The starting design was a 78-residue minibinder against the DNA repair protein RadC from Phascolarctobacterium succinatutens; the target chain used may be a single domain of that protein. Every structure and every binding outcome described here was computed, and none was measured in an assay.

Target sequence: MPRLRYAVKEQFVAVFLNTKNRIIGAEIISEGTLTGSLVHPREVFQPAILRHAAALVVAHNHPSGDPNPSREDRELTDMLYKAGKTLGIPLLDHVVIGDGIYYSFQENGALEV

Starting binder sequence: SFSRRSIITALAAAEFLKYLAKTNPKEAKRFLKHLTRKYSKVFGEEIEKKLLELVDKDLEEALKLFSELIEKAMEEEQ

Predicted complex (target, then binder):
């Protein structure tokens, strides 16, 4: 049976929180079927600012099933973390989702470079 | 016990699962079972068993229940 194409989609989601850490919204920032689109901080922080978010968390999946962050994932996380500090909308975590498991930058002490 | 940071991670994962369930329901089921076992202390063994059974029967309802339980835990940490 051929591999179903929708089973390979990479999705990058931003979750926006208020000052009490309650979810006030969530958005798909990027979605790809073959190679992931680059996520730029402007694409995450524009909706965060418009929603008056006090903080954010991001999550994306690896179609491979392996949740270990790539170099590109780590670089993006660093950019989002630094931008969040500047804008006053801190990045609280980045969660990478694999097949039945995940990697959390916060849990692994990798959020602050 | 559970810290506020750990509950925030669970909230993000649960929100992502709502999107994953639409495109990759089998993967979403496996991931939700993992979360349910990991965060079992938030809601206890009786609810954990109910959630694990519900994941196979009605993934959408299981996601809703998991999210509600984690959000309730966030409020109790206030």
């Amino acid at each position: 049976m051929p591999r179903l194409r929708y089973a390979v989609k990479e999705q990058f989601v931003a979750v926006f929180l208020n000052t009490k850490n309650r979810i006030i919204g969530a958005e798909i920032i990027s979605e790809g079927t073959l190679t992931g689109s680059l996520v730029h901080p402007r694409e995450v922080f524009q909706p965060a600012i418009l929603r008056h978010a006090a903080a954010l968390v991001v999550a994306h999946n690896h179609p491979s099933g392996d949740p270990n962050p790539s170099r590109e994932d780590r670089e993006l996380t660093d950019m989002l973390y630094k931008a969040g500090k500047t804008l006053g909308i801190p990045l609280l975590d980045h969660v990478v989702i694999g097949d039945g498991i995940y990697y959390s930058f916060q849990e692994n002490g990798a959020l602050e470079v | 016990s559970f810290s506020r940071r750990s509950i925030i991670t669970a909230l993000a994962a649960a929100e992502f699962l709502k999107y994953l369930a639409k495109t990759n329901p089998k993967e979403a089921k496996r991931f939700l079972k993992h979360l349910t076992r990991k965060y079992s202390k938030v809601f206890g063994e009786e609810i954990e068993k109910k959630l694990l059974e519900l994941v196979d029967k009605d993934l959408e309802e299981a996601l809703k229940l998991f999210s509600e339980l984690i959000e309730k835990a966030m409020e109790e940490e206030q």

The binder sat on the target mainly through its first two helices. On helix 1, Phe16 was the most deeply engaged residue, meeting target residues Gln11, Val13, Ala59, His60, Asn61 and Ile97. Ile8, Leu11, Ala12 and Tyr19 added further nonpolar contacts around it, while Thr9 hydrogen-bonded to target Asp93. On helix 2, Arg30 formed a salt bridge with target Asp99 and Lys38 formed one with target Glu107, while Phe31, His34 and Leu35 lay against target Tyr102. Helix 4 contributed at the edge, where Glu75 paired with target Arg22. This design was the first incumbent.

The first mutant combined Tyr19→Trp on helix 1 with His34→Glu on helix 2, and the pair was predicted to leave the binder far less able to bind the target. Trp19 kept the contacts of Tyr19 with target Val13 and Ile28. Glu34, by contrast, lost His34's contact with target Tyr102 and only grazed Gly100. The lost aromatic contact may have contributed, but the two mutations were not separated, so neither could be blamed alone. The starting design remained the incumbent.

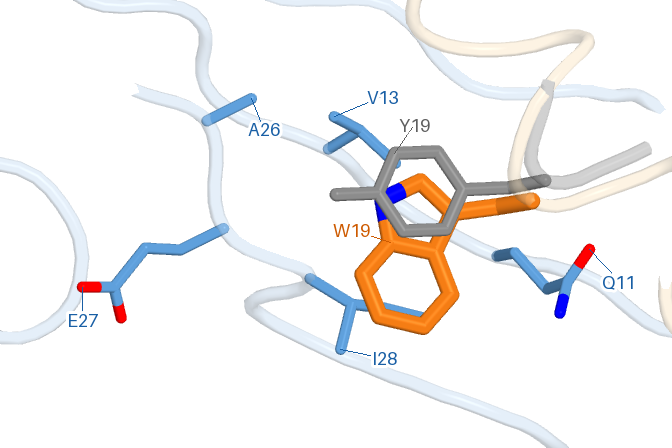
Tyr19→Trp near target residues Gln11, Val13, Ala26, Glu27 and Ile28, with the old side chain in gray, the new one in orange and the target's residues in blue. These views use one predicted model apiece and draw its polar contacts as dashes; the text goes by what most predictions agree on, which may be fewer bonds.

Carrying Glu15→Arg on helix 1, the binder was predicted to attach to the target far less firmly. Glu15 had rested against target Val15 and Ile23; Arg15 stayed on Val15 but exchanged Ile23 for Ala26. On helix 2, His34 and Leu35 also lost their contacts with Gly100 and Tyr102. A likely reason is that a long, positively charged side chain was poorly suited to this largely nonpolar patch. The incumbent was unchanged.

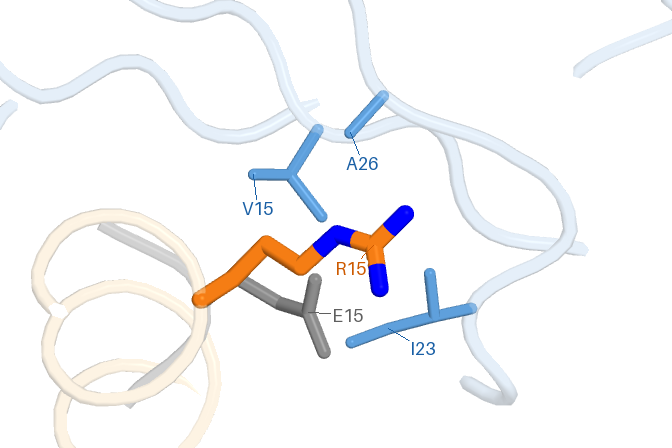
Glu15→Arg beside target residues Val15, Ile23 and Ala26.

Under Leu20→Tyr, near the end of helix 1, the predicted affinity of the binder moved clearly upward. Leu20 had made only slight contact with target Gln11, whereas Tyr20 lay against Asn61 and Ile97. The larger aromatic side chain probably covered target surface that leucine had left unused. Elsewhere, His34 gained a hydrogen bond to the backbone of Gly100, and Glu27 lost its contact with Asp99. This mutant became the incumbent, and Tyr20 was carried forward.

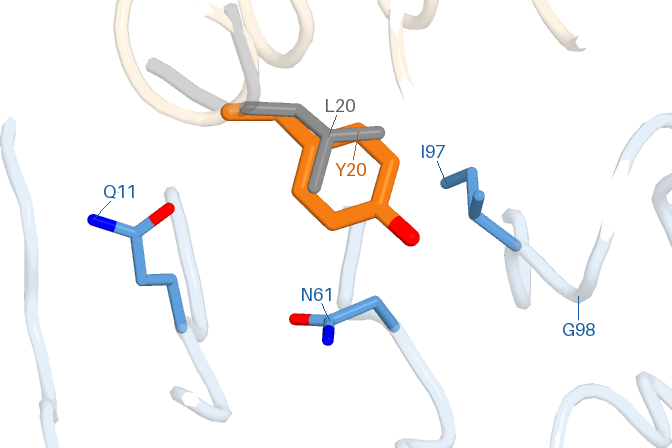
Leu20→Tyr near target residues Gln11, Asn61, Ile97 and Gly98.

Assuming the binder acquired Tyr19→Ile, the complex with the target was predicted to be about as stable as before. Ile19 kept the contacts with target Val13 and Ile28 but gave up the one with Ala26. Neighboring Tyr20 shifted from Ile97 toward Val8, and His34 lost its hydrogen bond to Gly100. The retained nonpolar contacts plausibly offset the smaller side chain. The incumbent kept Tyr19.

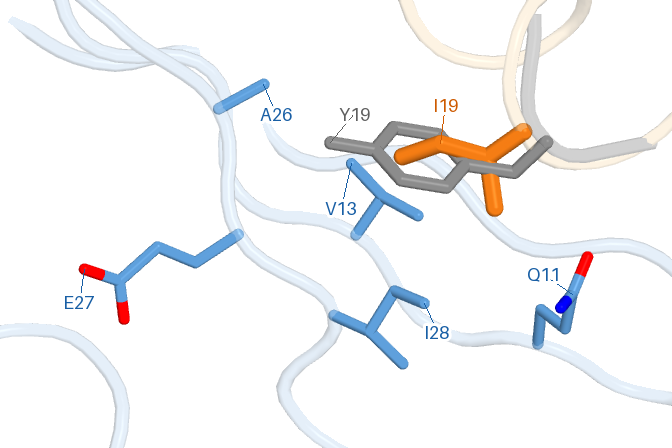
Tyr19→Ile near target residues Gln11, Val13, Ala26, Glu27 and Ile28.

Put simply, Arg30→Lys on helix 2 was predicted to make the binder stick to the target much as before. Both side chains are positively charged, and Lys30 preserved the salt bridge with target Asp99, which probably explains the similar result. His34 again lost its hydrogen bond to the backbone of Gly100, without a clear predicted cost. Arg30 stayed in the incumbent.

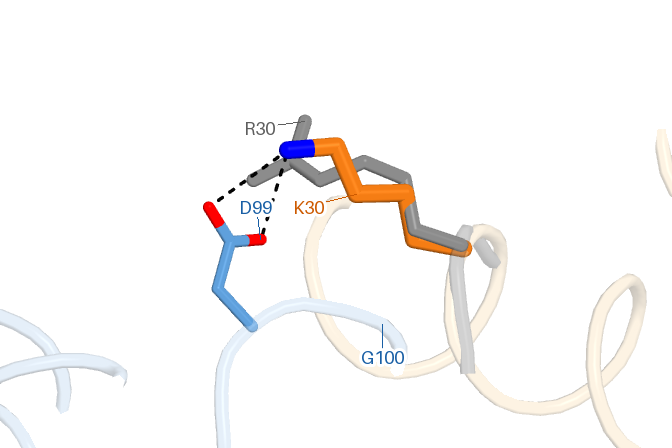
Arg30→Lys near target residues Asp99 and Gly100.

The Phe31→Thr mutant, altered on helix 2, was predicted to be better able to bind the target, by a clear margin. Phe31 had touched target Ile97, Ile101 and Tyr102. Thr31 gave up all three, but contacted Gly100 and hydrogen-bonded to its backbone. A small polar side chain may have suited this backbone-lined spot better than a bulky aromatic one. The mutation also left the binder's Glu27 against target Asp99, two negative charges close together. This mutant became the new incumbent, now carrying Tyr20 and Thr31.

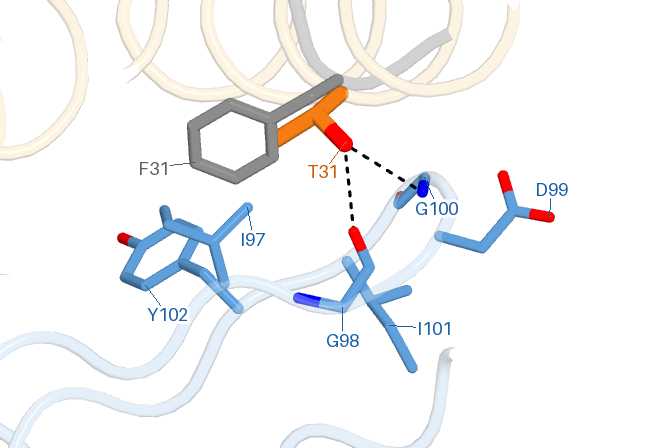
Phe31→Thr near target residues Ile97, Gly98, Asp99, Gly100, Ile101 and Tyr102.

Carrying Glu71→Asp on helix 4, the binder was predicted to attach to the target with about equal firmness. Glu71 had made only marginal contact with target Ile23, and Asp71 made equally marginal contact with Arg22. With so little interaction on either side of the change, and the negative charge retained, a small effect was unsurprising. The incumbent was unchanged.

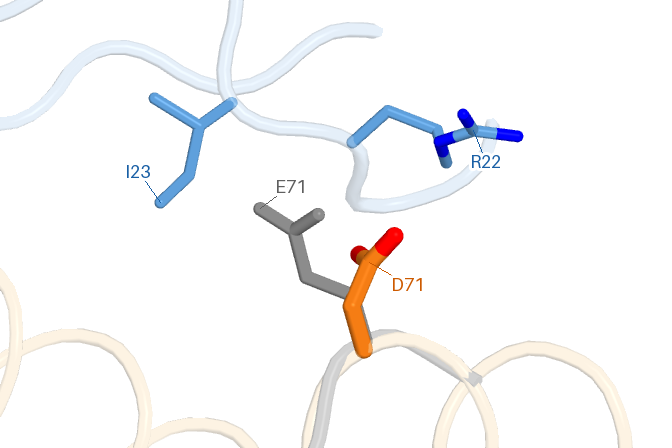
Glu71→Asp near target residues Arg22 and Ile23.

Under Glu75→Asp, also on helix 4, the predicted affinity of the binder scarcely moved. The shorter Asp75 still formed the salt bridge with target Arg22, so the charge pairing at this edge probably survived the loss of length. Thr31 lost its contact with Gly100, yet no clear penalty was predicted. The incumbent retained Glu75.

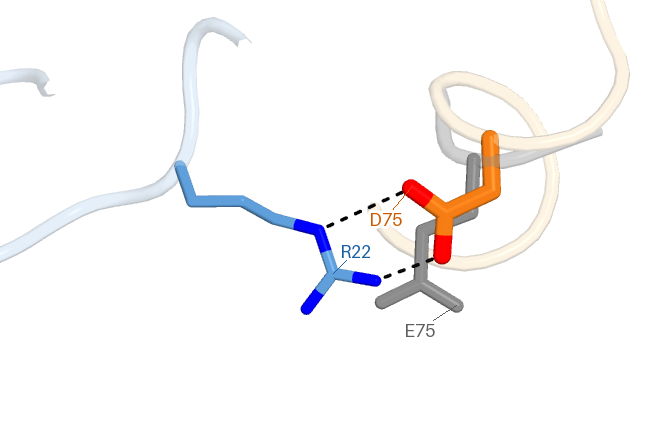
Glu75→Asp near target residue Arg22.

Assuming the binder acquired Glu15→Arg together with Tyr39→Glu on helix 2, the complex with the target was predicted to be far less stable. Arg15 touched target Val15, Ile23 and Ala26, while Leu11 lost its contact with Ile23. Tyr39 had made only light contact with Tyr102 and Glu107, and Glu39 made no steady contact at all. Glu15→Arg alone had already been predicted to be strongly harmful in an earlier background, so it probably contributed here; the share due to Glu39 was unresolved. The incumbent stood.

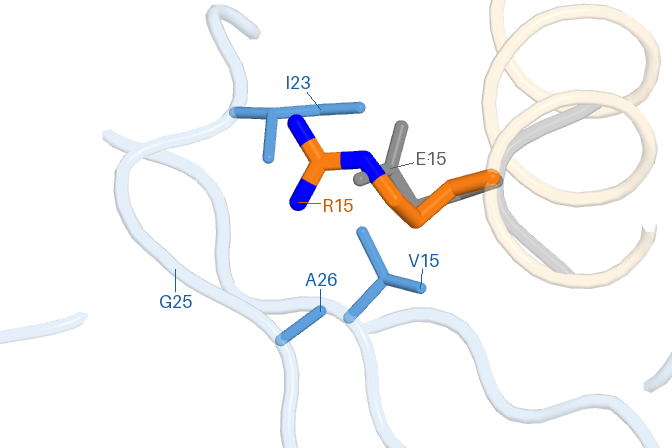
Glu15→Arg, from the double mutant with Tyr39→Glu, near target residues Val15, Ile23, Gly25 and Ala26.

Put simply, Ala13→Lys on helix 1 was predicted to make the binder stick to the target less tightly. Ala13 had lain only lightly against target Val95 and Ile97. Lys13 reached Val95 and Tyr102, hydrogen-bonded to Tyr102 and formed a salt bridge with Glu107. Those gains coincided with losses nearby: Thr9 gave up its hydrogen bond to Asp93 and its contact with Tyr102, and Ile8 left Leu92. The larger side chain may have disturbed neighbors that alanine accommodated. Ala13 remained in the incumbent.

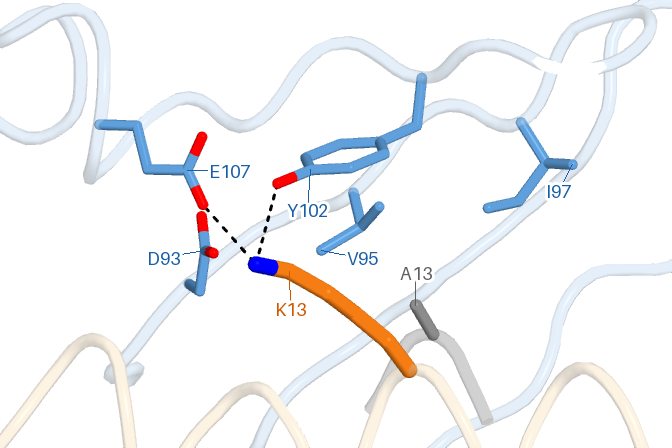
Ala13→Lys near target residues Asp93, Val95, Ile97, Tyr102 and Glu107.

The Glu15→Met mutant was predicted to be about as able to bind the target as the incumbent. Met15 kept the contacts with target Val15 and Ile23 and added Ala26. Its uncharged, nonpolar side chain was compatible with these neighbors, although the extra contact brought no clear predicted gain. The incumbent kept Glu15.

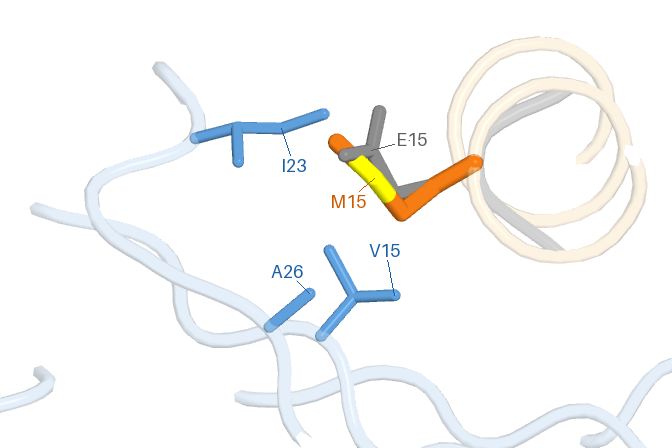
Glu15→Met near target residues Val15, Ile23 and Ala26.

Carrying Phe16→Ile at the center of helix 1, the binder was predicted to attach to the target less firmly. Ile16 still met target Val13, Ala59, His60 and Ile97 but no longer reached Gln11 or Asn61. Tyr19 also lost a hydrogen bond to the backbone of Ala26. The smaller side chain probably filled this site less completely than phenylalanine. The incumbent was unchanged.

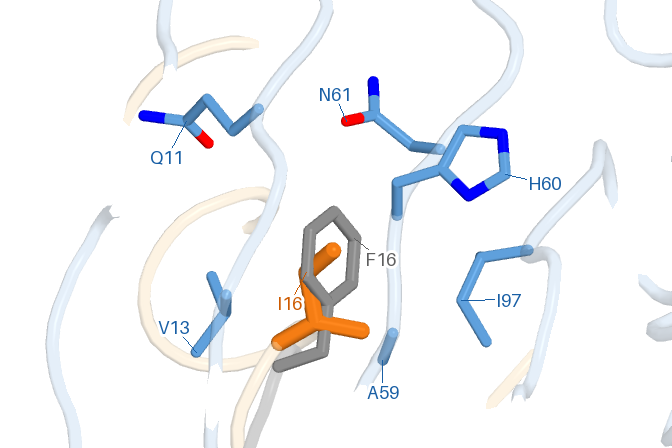
Phe16→Ile near target residues Gln11, Val13, Ala59, His60, Asn61 and Ile97.

Under Arg5→Ser, near the start of helix 1, the predicted affinity of the binder hardly moved. Arg5 had rested against target Gln106; the much smaller Ser5 kept that contact and added a hydrogen bond to the same residue. The new polar interaction may have compensated for the lost bulk. Arg5 stayed in the incumbent.

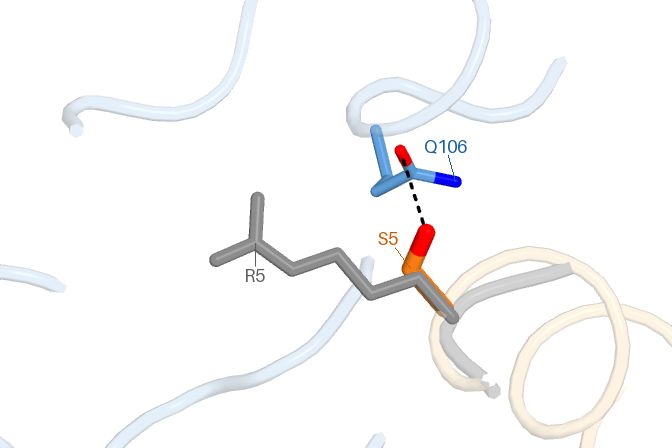
Arg5→Ser near target residue Gln106.

Assuming the binder acquired both Ile8→Gln and Ala13→Leu on helix 1, the complex with the target was predicted to be less stable. Gln8 exchanged Ile8's nonpolar contact with target Leu92 for a hydrogen bond to Asn21. Leu13 contacted Val95, Ile97 and Tyr102 more fully than alanine had, but Thr9 and Lys38 both lost contact with Tyr102. Crowding at position 13 was one possible reason, though the effects of the two mutations could not be separated. The incumbent was retained.

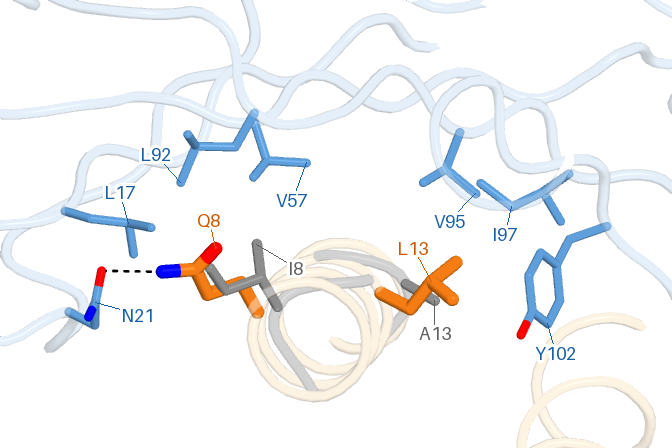
Ile8→Gln and Ala13→Leu near target residues Leu17, Asn21, Val57, Leu92, Val95, Ile97 and Tyr102.

Put simply, Phe16→Trp was predicted to make the binder stick to the target far less tightly. Trp16 kept every target contact of Phe16 and even gained a hydrogen bond to the backbone of Gln11. The losses lay elsewhere, with Tyr20 leaving Ile97 and Thr31 leaving Gly100. Tryptophan may simply have been too large for the site, but the contacts did not fully account for so large a predicted drop. Phe16 stayed in the incumbent.

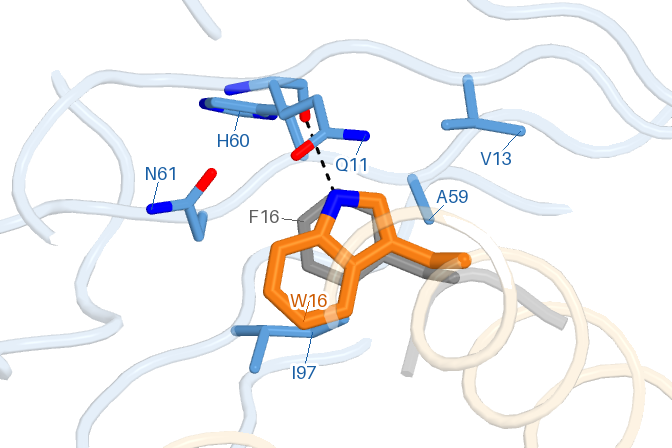
Phe16→Trp near target residues Gln11, Val13, Ala59, His60, Asn61 and Ile97.

The mutant joining Arg4→Ile and Glu15→Phe, both on helix 1, was predicted to be about as able to bind the target as the incumbent. Residue 4 made only slight contact with target Asn21 before and after. Phe15 kept Val15 and Ile23 and added Ala26, a nonpolar match resembling that of Met15. Tyr19 lost its hydrogen bond to the backbone of Ala26, with no clear net penalty predicted. The incumbent was unchanged.

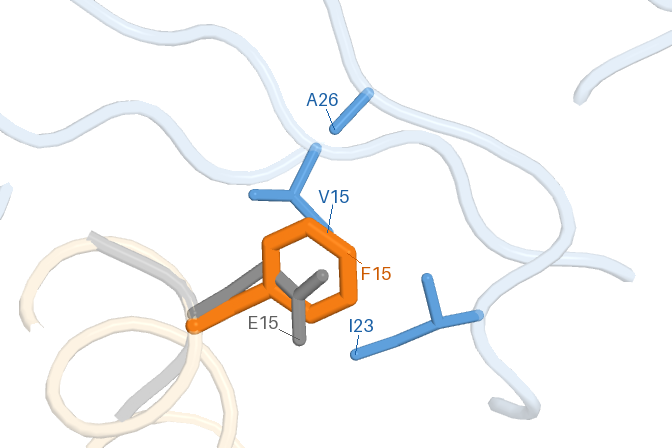
Glu15→Phe, from the double mutant with Arg4→Ile, near target residues Val15, Ile23 and Ala26.

Carrying Glu15→Thr on helix 1 and Glu27→Arg on helix 2, the binder was predicted to attach to the target more firmly, by a clear margin. Thr15 kept Val15 but lost Ile23. At position 27, a negative side chain facing target Asp99 was replaced by a positive one, which formed a salt bridge with Asp99 and hydrogen bonds to the backbone of His62 and Pro63. Relief of the charge clash was a plausible source of the gain, although Thr15 was never tested separately. This mutant became the incumbent.

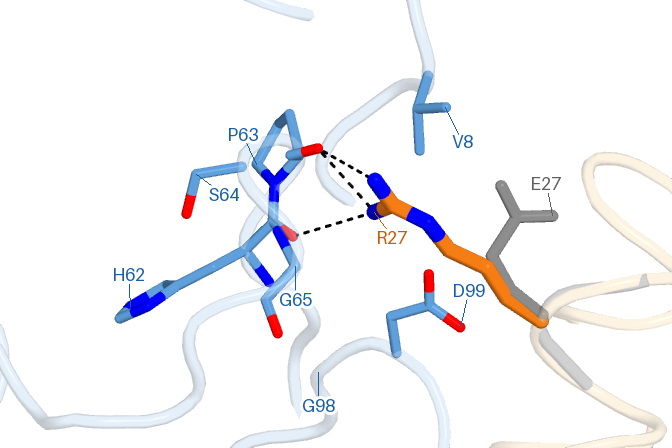
Glu27→Arg near target residues Val8, His62, Pro63, Ser64, Gly65, Gly98 and Asp99.

It was also the overall best design, with a predicted improvement over the starting design that was large. It carried Glu15→Thr, Leu20→Tyr, Glu27→Arg and Phe31→Thr.

Final binder sequence: SFSRRSIITALAAATFLKYYAKTNPKRAKRTLKHLTRKYSKVFGEEIEKKLLELVDKDLEEALKLFSELIEKAMEEEQ

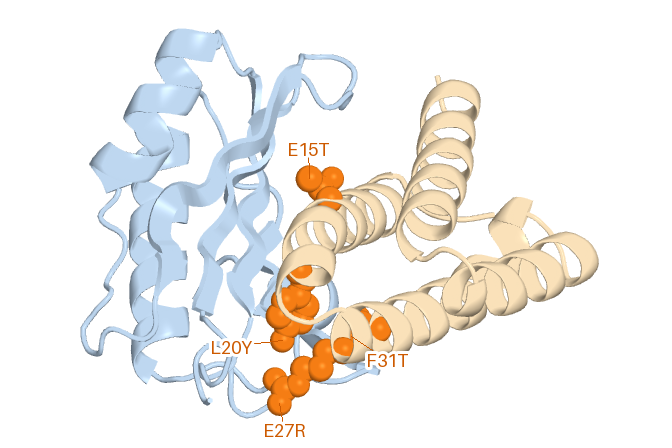
The whole final complex, with the target in pale blue, the binder in pale orange and the side chains that differ from the starting design as orange spheres.

Taken together, the predictions favored a binder whose first helix fills the nonpolar groove of this target and whose second helix answers its charged and backbone-exposed rim. Position 16 carried the center of the interface and favored phenylalanine: isoleucine was predicted to be worse and tryptophan much worse. Position 20 favored tyrosine over leucine, against target Asn61 and Ile97. Position 19 accepted tyrosine or isoleucine, while tryptophan there was tested only alongside another mutation. Position 13 was best left as alanine; lysine was predicted to weaken binding, and leucine did so in company with Ile8→Gln.

Position 15 tolerated glutamate and methionine, and phenylalanine and threonine appeared in paired mutants that held or improved the prediction. Arginine was the side chain to avoid there. Facing target Asp99, the predictions favored positive charge: arginine or lysine at position 30 and, with the doubt left by a paired mutation, arginine rather than glutamate at position 27. Position 31 favored a small polar threonine beside Gly100 over phenylalanine. At the edge, an acidic residue at position 75 suited target Arg22, whether glutamate or aspartate, and position 5 accepted arginine or serine. Added contacts alone were a poor guide, since Lys13 and Trp16 both gained interactions and were still predicted to bind less well.